Antibody substitutions against a DNA methyltransferase

The target is methylated-DNA--[protein]-cysteine S-methyltransferase from the Parcubacteria group.

Target sequence: MTKFEQKVLNLVKEIPRGKVSTYQILALKLGDKKLARAVGNALGKNKELIKIPCHRIIKSNSEIGHYQQGLAKKVKLLQNEGIRIERGKLANLAEYLFTFK

Starting Fv, with heavy (HC) and light (LC) chains each numbered sequentially: VH: EVQLQESGPSLVKPSQTLSLTCSVTGDSADDDLWSWIRKFPGNKLEYMGYIVLKVLKNYHPSLKSRISITRDTSKNQYYLQLNSVTTEDTATYYCARKGLNYWGQGTSVTVSS VL: DIVLTQSPATLSVTPGDSVSLSCRASQSIRRRLHWYQQKSHESPRLLIKYSSTLASGIPSRFSGSGSGTDFTLSINSVETEDFGMYFCQQSFSETVTFGGGTKLEIK

In silico complex, binder last:
């Protein structure tokens, strides 16, 4: 696990239940929005899926995105947190968006 | 407590670009969501759009072709540009924080020849 | 767009009266309805979020109720500082919309 990948997972830990962030936002917080693919790869290495809530990371276009245990599981986890999902997208991204300090 | 202040011209001619600045001070996060809203004569409010950092932007569909919301990261300032204005863009313009729980004072803009 | 219809357009009352303002949505918005007050020459102030939750610093004489399509803002014993415009706003859709407002004025 690289230092970058550890930083990605540490940022994800800050996202509370019922909130989300995006791959681009995490990438920008780590220095460059072009790192969004590397962020996705780091989330794929998460060995503590519920403790480190990578299901709360979605695409900037409101699409849910990939999840290690599959899209259906990711959708169910988000819905159980009160996040409205319609036709494979968050119904209102801004409503659930978490901003890092 | 976050403090927001709009600034810019009070009079703009038709077909020109309206440019407004929102200056943010106080306890604010740099990656907060910031919005522009306007109030027309007759008390109609319109949500214009938002920006998060420099990367996530969302605009009202009716404005998409003419609007730009941008940020200067070094000055904690947010900008609204509205191109090709008409008299129907006459309004009071506000910036607001995420959740619309805190608004600037508003700046009145008249579009007239 | 989700249309929010506020009624009445104007409500004339004497300080001390209790009043209710209506907001009706063109489709269900669950509880994603928020209320704002705007006095003359001031910016809007958030009063109620998510239909019934009082915003920080707002007096308890304000309350909200409703879910789905019909929402009410209530003011128990109107005070002189309460006169002004009241707007509802929905956050159910990515395209945020506001109601047309209710003017609360002194009789």
């Amino acid at each position: 696990m690289t230092k970058f990948e550890q930083k990605v997972l540490n940022l994800v830990k800050e996202i509370p239940r019922g909130k989300v962030s995006t791959y681009q936002i995490l990438a920008l917080k780590l220095g460059d929005k072009k790192l969004a693919r590397a962020v996705g790869n780091a989330l794929g290495k998460n060995k503590e899926l519920i403790k480190i809530p990578c299901h709360r990371i979605i695409k900037s276009n409101s699409e849910i995105g990939h999840y290690q245990q599959g899209l259906a599981k990711k959708v169910k986890l988000l819905q159980n947190e009160g996040i409205r999902i319609e036709r494979g997208k968050l119904a209102n991204l801004a409503e659930y968006l978490f901003t890092f300090k | 407590e976050v403090q927001l202040q709009e600034s810019g011209p009070s009079l703009v001619k038709p077909s020109q670009t309206l440019s407004l600045t929102c200056s943010v001070t106080g306890d604010s996060a740099d990656d907060d969501l910031w919005s522009w809203i306007r109030k027309f004569p007759g008390n109609k409010l319109e949500y214009m759009g938002y920006i998060v950092l420099k990367v996530l932007k969302n605009y009202h569909p009716s404005l998409k072709s003419r609007i730009s919301i941008t940020r200067d990261t070094s000055k904690n300032q947010y900008y609204l540009q509205l191109n090709s204005v008409t008299t129907e863009d006459t309004a009071t313009y506000y910036c607001a924080r995420k959740g619309l729980n805190y608004w600037g004072q508003g700046t009145s803009v008249t579009v007239s020849s | 767009d989700i249309v929010l219809t506020q009624s009445p357009a104007t409500l004339s009352v004497t300080p001390g009266d209790s009043v209710s303002l209506s907001c009706r949505a063109s489709q269900s918005i669950r509880r994603r309805l928020h209320w704002y007050q705007q006095k003359s020459h001031e910016s809007p102030r958030l009063l109620i979020k998510y239909s019934s939750t009082l915003a920080s610093g707002i007096p308890s004489r304000f309350s909200g109720s409703g879910s789905g399509t019909d929402f009410t803002l209530s003011i128990n014993s109107v005070e002189t500082e309460d006169f002004g415009m009241y707007f509802c706003q929905q956050s159910f859709s990515e395209t945020v919309t506001f109601g047309g407002g209710t003017k609360l004025e002194i009789k």

All structures here are computed, so read every effect on binding as a prediction, not a measurement.

1. Problem: True or false: a variant with HC L33V, HC Y50D and LC F92I would outperform the starting design in binding the target. Solution: False, it is predicted to underperform badly. Originally, HC Leu33 and Tyr50 rest on target Ala94, while LC Phe92 lies against target Arg84 and makes a backbone hydrogen bond to it. The variant cannot be placed reliably, so lost packing from the smaller side chains is only a guess. The start remains our template, the best design so far.

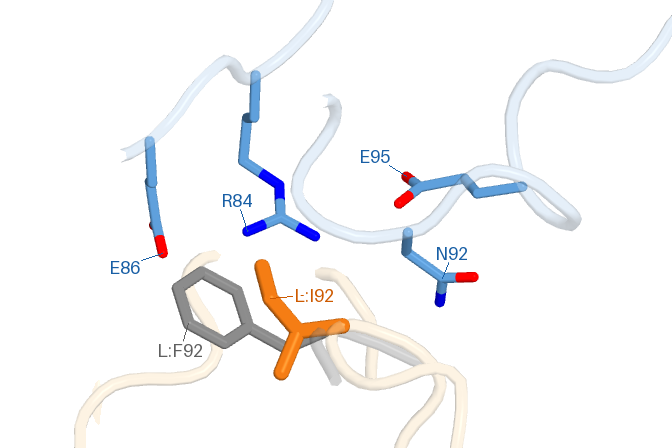
LC F92I, laid onto the template's pose near target Arg84 and Glu86, with the old side chain gray, the new orange and target residues blue. The close-ups each come from a single predicted structure, whose polar contacts are dashed; a bond that most other predictions lack is treated as absent in the text.

2. Problem: Do HC D31V and K98F sacrifice binding strength? Solution: Yes, predicted strength falls, and the template stays. HC Asp31 forms a salt bridge with target Lys29 and a hydrogen bond to the target's Phe100 backbone, which valine's side chain cannot do. That may outweigh removing the repulsion between HC Lys98 and target Lys19, though the variant's pose is uncertain.

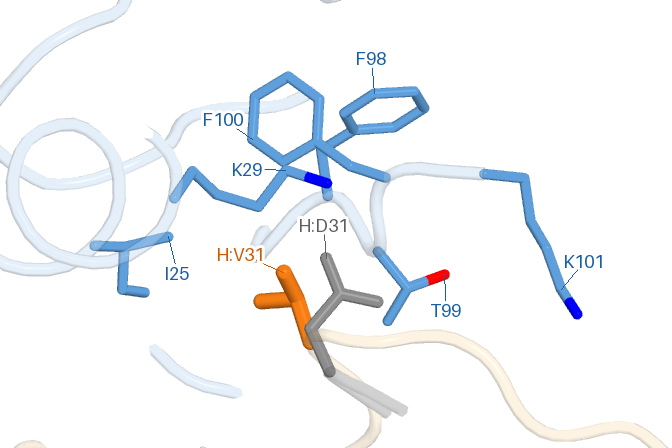
HC D31V beside target Lys29, Thr99 and Phe100.

3. Problem: Estimate whether HC A29P with LC R30N improves, impairs or maintains binding. Solution: It likely improves binding in the model, and both substitutions enter the template. HC Ala29 only grazes the target's C-terminus, whereas proline settles against target Thr99. LC Asn30 removes a positive charge near target Arg84, and LC Arg32 now packs against that residue. Eased repulsion, added packing or both could be responsible.

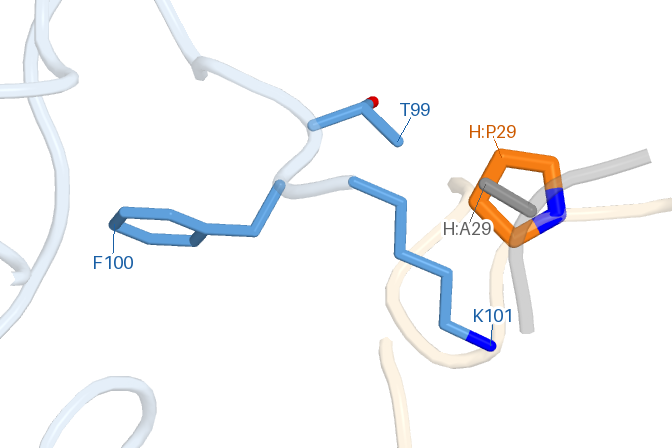
HC A29P near target Thr99, Phe100 and Lys101.

4. Problem: True or false: compared with the template, HC V55E with LC E94S changes binding very little. Solution: False; predicted binding deteriorates sharply, and neither is kept. In the template, HC Val55 touches target Gln24 and Lys33, while LC Glu94 lies along target Asn92 and hydrogen bonds to the target's Leu93 backbone. The variant has no dependable pose, so its contacts cannot explain the loss.

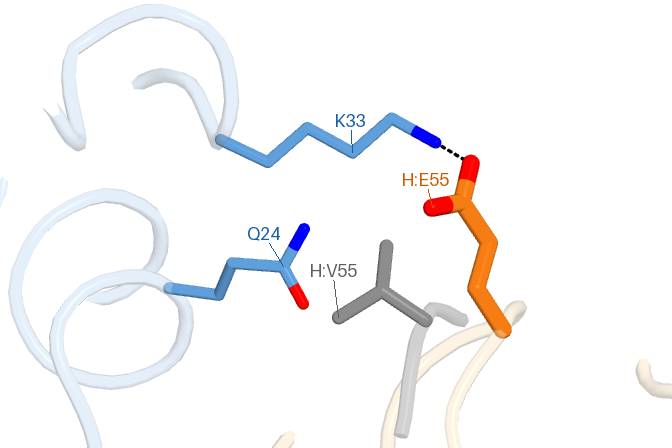
HC V55E with target Gln24 and Lys33.

5. Problem: Evaluate how HC K54E with LC F92Y affects this binder. Solution: The variant probably outperforms the template, and replaces it. LC Tyr92 keeps phenylalanine's contacts with target Arg84 and adds a hydrogen bond to target Glu86, a natural partner for a hydroxyl. HC residue 54 merely brushes target Leu28 either way, though its charge reversal may contribute. Elsewhere, LC Glu94 gains a hydrogen bond to target Ser62, while HC Pro29 and Asp31 release target Thr99 and Phe100, respectively.

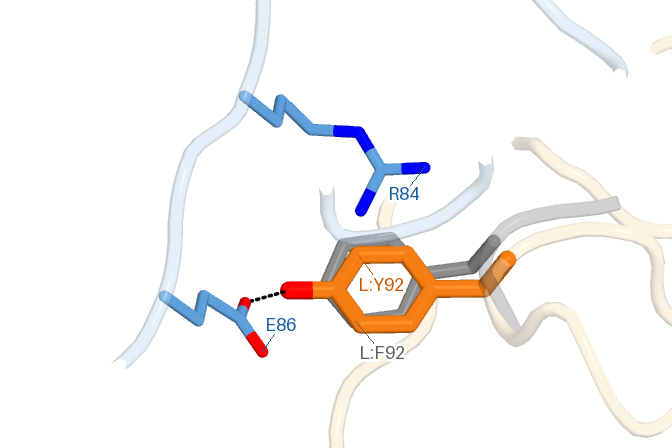
LC F92Y beside target Arg84 and Glu86.

6. Problem: Are HC S28R, HC L53M and LC S93N tolerated without loss of affinity? Solution: Yes, and predicted affinity even improves, so all carry forward. Like leucine, HC Met53 covers target Ile25 and Leu28, but its longer, flexible chain also reaches Lys29 on that helix. LC Asn93 turns a marginal contact with target Asn92 into a backbone hydrogen bond, and LC Arg32 gains a hydrogen bond to target Tyr96. HC residue 28 makes no lasting contact. The credit cannot be divided.

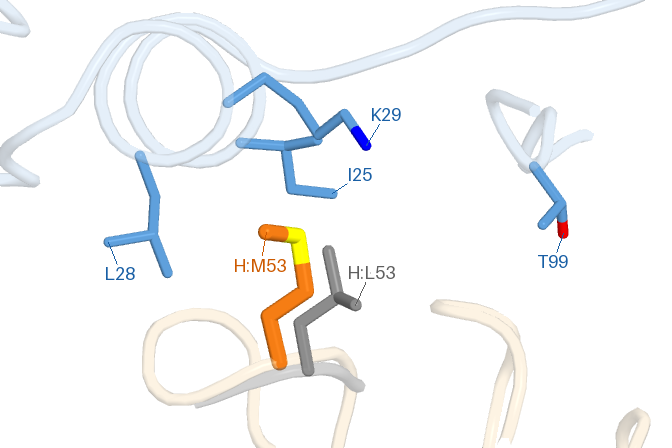
HC L53M with target Ile25, Leu28 and Lys29.

7. Problem: True or false: the HC D32Q, Y50L and V52T variant would outperform the template. Solution: False, it is predicted to fall far short and is dropped. HC Gln32 still touches target Thr99 but lacks aspartate's hydrogen bond. HC Leu50 and Thr52 scarcely reach target Ala94 and Leu97, which their predecessors cover. New packing, HC Leu33 on target Leu97 and LC Tyr50 on target Glu95, apparently fails to compensate.

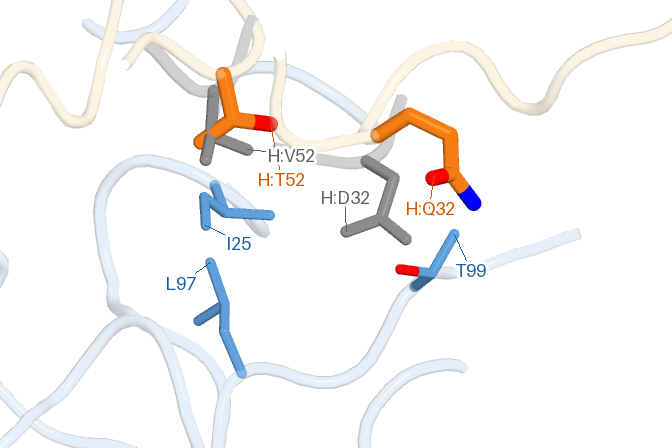
HC V52T and D32Q near target Ile25, Leu97 and Thr99.

8. Problem: Do HC V52L and K98H sacrifice binding strength? Solution: Yes, much predicted strength is lost, and the template stands. HC Val52 sits on target Leu97, but the longer leucine meets target Ile25 instead. HC residue 98 has no stable contact before or after. This suggests that shape matters at HC position 52 as well as hydrophobicity, although histidine could act indirectly.

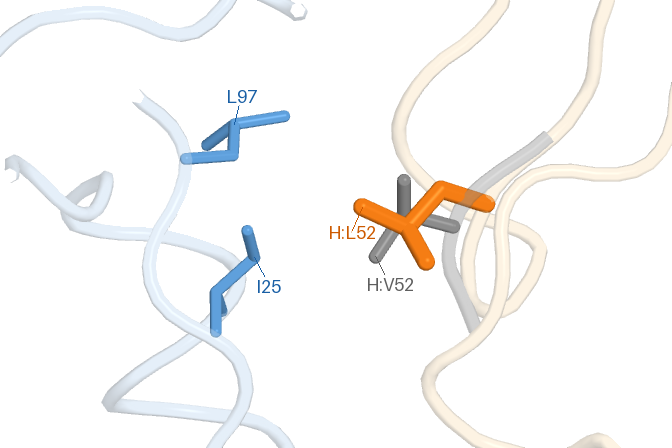
HC V52L with target Ile25 and Leu97.

9. Problem: Estimate whether LC N93D with E94L improves, impairs or maintains binding. Solution: It is expected to impair binding severely, so neither stays. LC Asp93 retains the backbone bond to target Asn92, but LC Leu94 loses glutamate's packing there and its hydrogen bond to target Ser62. LC Arg32 also disengages from target Arg84 and Tyr96. Leucine may suit this polar patch poorly.

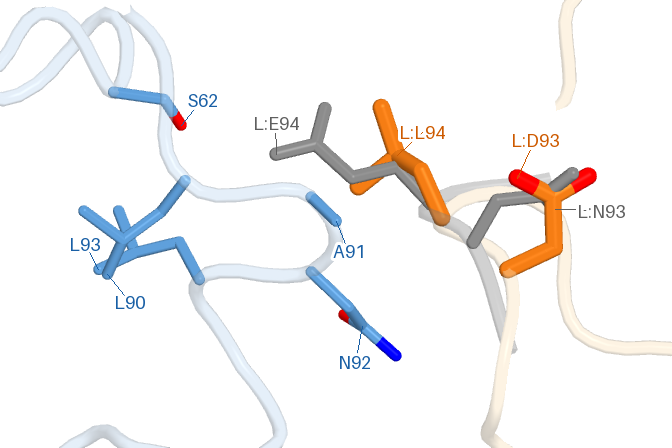
LC E94L and N93D near target Ser62, Ala91 and Asn92.

10. Problem: True or false: compared with the template, HC D31L with M53T changes binding very little. Solution: True, the predictions are about level, and the template is retained. HC Leu31 trades the salt bridge to target Lys29 for packing on target Ile25, Leu28 and Lys29, while HC Asp30 takes over the bridge. HC Thr53 leaves target Ile25 and Lys29 but hydrogen bonds to target Gln24. HC Val55 and Leu56 lose some packing, and gains and losses seem to cancel.

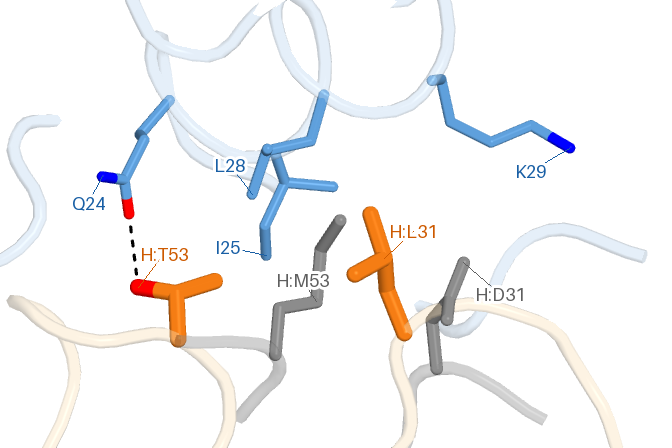
HC M53T and D31L by target Gln24, Ile25, Leu28 and Lys29, with the template laid onto the variant's pose.

11. Problem: Evaluate how HC D30Y, V52T and V55T affect this binder. Solution: The variant probably underperforms the template by a wide margin, and is discarded. HC Thr52 nearly loses target Leu97, and HC Thr55 gives up valine's packing on target Gln24, Ile25 and Lys33. HC residue 30 stays peripheral. Threonine resembles valine in shape, so added polarity is a plausible cause.

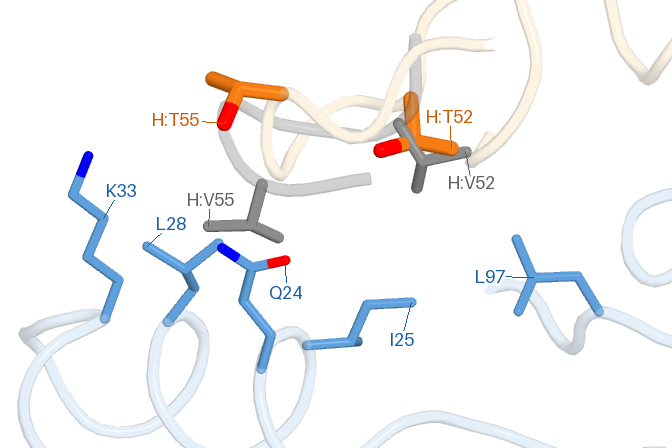
HC V55T and V52T with target Gln24, Ile25, Lys33 and Leu97.

12. Problem: Are HC D31L, LC R32K and LC N93T tolerated without loss of affinity? Solution: No, computed affinity drops steeply, and none is adopted. LC Lys32 preserves the salt bridge to target Glu95 but loses arginine's packing on target Arg84 and hydrogen bond to target Tyr96. LC Thr93 keeps its backbone bond, and HC Leu31 again swaps a salt bridge for packing. Since HC D31L also appears in a neutral variant, suspicion leans toward losing arginine's broad guanidinium group.

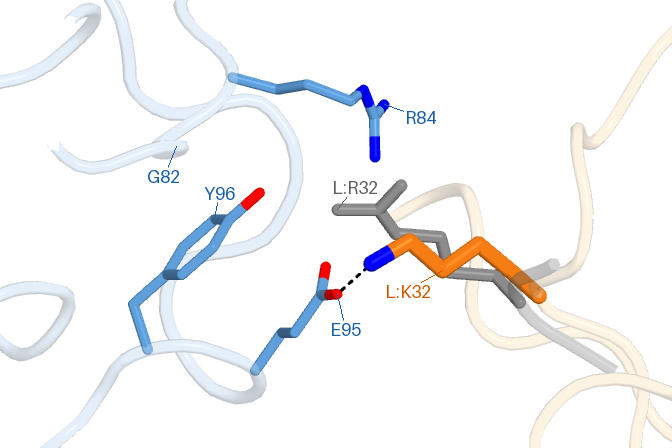
LC R32K among target Arg84, Glu95 and Tyr96.

13. Problem: True or false: the LC S91A, Y92Q and N93M variant would outperform the template. Solution: False, it is predicted to underperform, so the template holds. LC Ala91 and Gln92 keep their backbone bonds to target Asn92 and Arg84, but the ring's packing on Arg84 disappears. LC Met93 loses its bond to target Asn92, and hydrogen bonds to target Tyr96 and Ser62 also go. The surviving backbone bonds seem insufficient.

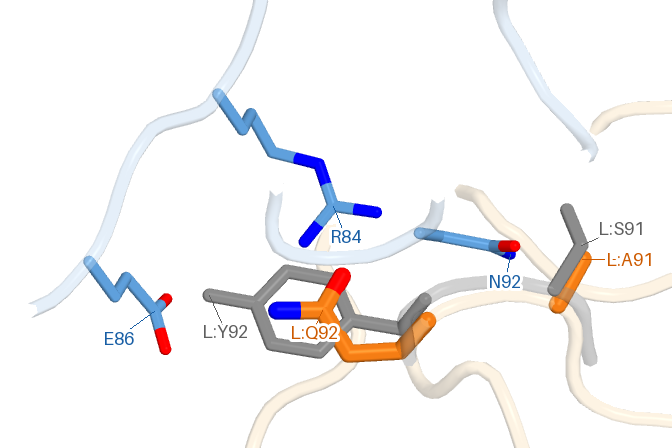
LC Y92Q and S91A near target Arg84, Glu86 and Asn92.

14. Problem: Do HC W34Y, HC L56I and LC N93S sacrifice binding strength? Solution: No, predicted strength improves, and this variant becomes the template. HC Ile56 keeps leucine's contacts with target Ser60, Leu93 and Leu97 and adds target Ile25, perhaps because its branching fits better. HC residue 34 has no persistent contact but could matter indirectly. The gain comes although LC Ser93 loses the backbone bond to target Asn92, LC Glu94 releases target Ser62, and HC Val55 leaves target Ile25.

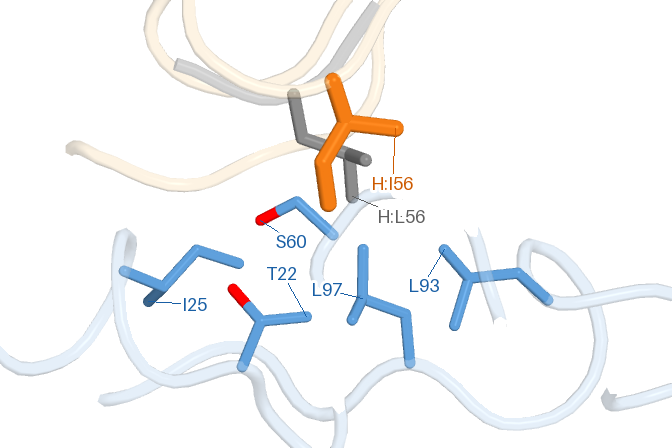
HC L56I among target Ile25, Ser60, Leu93 and Leu97.

15. Problem: Estimate whether HC D31I, HC Y50E and LC S93F improve, impair or maintain binding. Solution: They likely impair modelled binding greatly, and the template stays. HC Asp31, here touching target Thr99 and bonding to the target's Phe100 backbone, gives way to an isoleucine on target Ile25 and Lys29. HC Glu50 hardly reaches target Ala94, and HC Ile56 loses target Leu97. LC Phe93 gains a backbone bond to target Asn92 and packs against target Arg84, which LC Arg32 leaves. New light-chain contacts apparently cannot offset the losses.

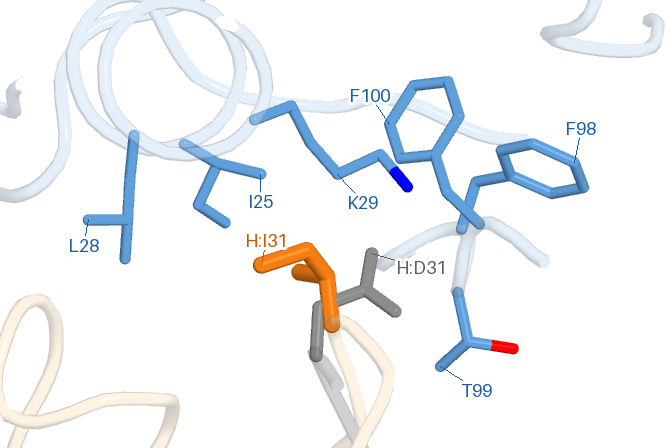
HC D31I near target Ile25, Lys29, Thr99 and Phe100.

The best design is variant 14, predicted to bind far better than the start. It carries HC S28R, A29P, W34Y, L53M, K54E and L56I, plus LC R30N and F92Y.

Final sequence: VH: EVQLQESGPSLVKPSQTLSLTCSVTGDRPDDDLYSWIRKFPGNKLEYMGYIVMEVIKNYHPSLKSRISITRDTSKNQYYLQLNSVTTEDTATYYCARKGLNYWGQGTSVTVSS VL: DIVLTQSPATLSVTPGDSVSLSCRASQSINRRLHWYQQKSHESPRLLIKYSSTLASGIPSRFSGSGSGTDFTLSINSVETEDFGMYFCQQSYSETVTFGGGTKLEIK

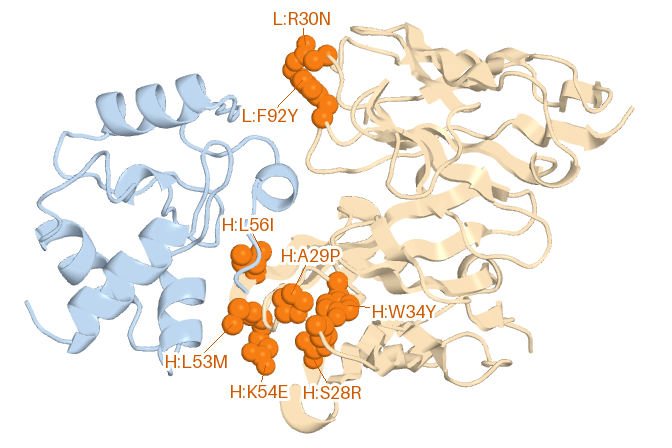
The final complex, with the target pale blue, the binder pale orange and side chains that differ from the start as orange spheres.

What does this target want from a binder? Because substitutions come in groups, preferences at single positions are inferences. On the heavy chain, the predictions favor closely fitted hydrophobic side chains: Val52 and Ile56 on target Leu97, Met53 and Val55 along the target helix bearing Ile25 and Leu28, and Leu33 and Tyr50 over target Ala94. HC Pro29 and Asp31 hold the target's C-terminal loop, although leucine at HC position 31 is tolerated in one setting.

On the light chain, they favor Arg32 against target Glu95 and Tyr96, an aromatic residue at position 92 against target Arg84, a backbone bond from Ser91 to target Asn92, and a neutral residue at position 30. They also favor keeping LC Glu94, though the final contacts do not explain why.

They argue against polar residues at HC positions 52 and 55, a longer side chain at HC position 52, losing the rings at HC position 50 or LC position 92, and treating lysine as equivalent to LC Arg32.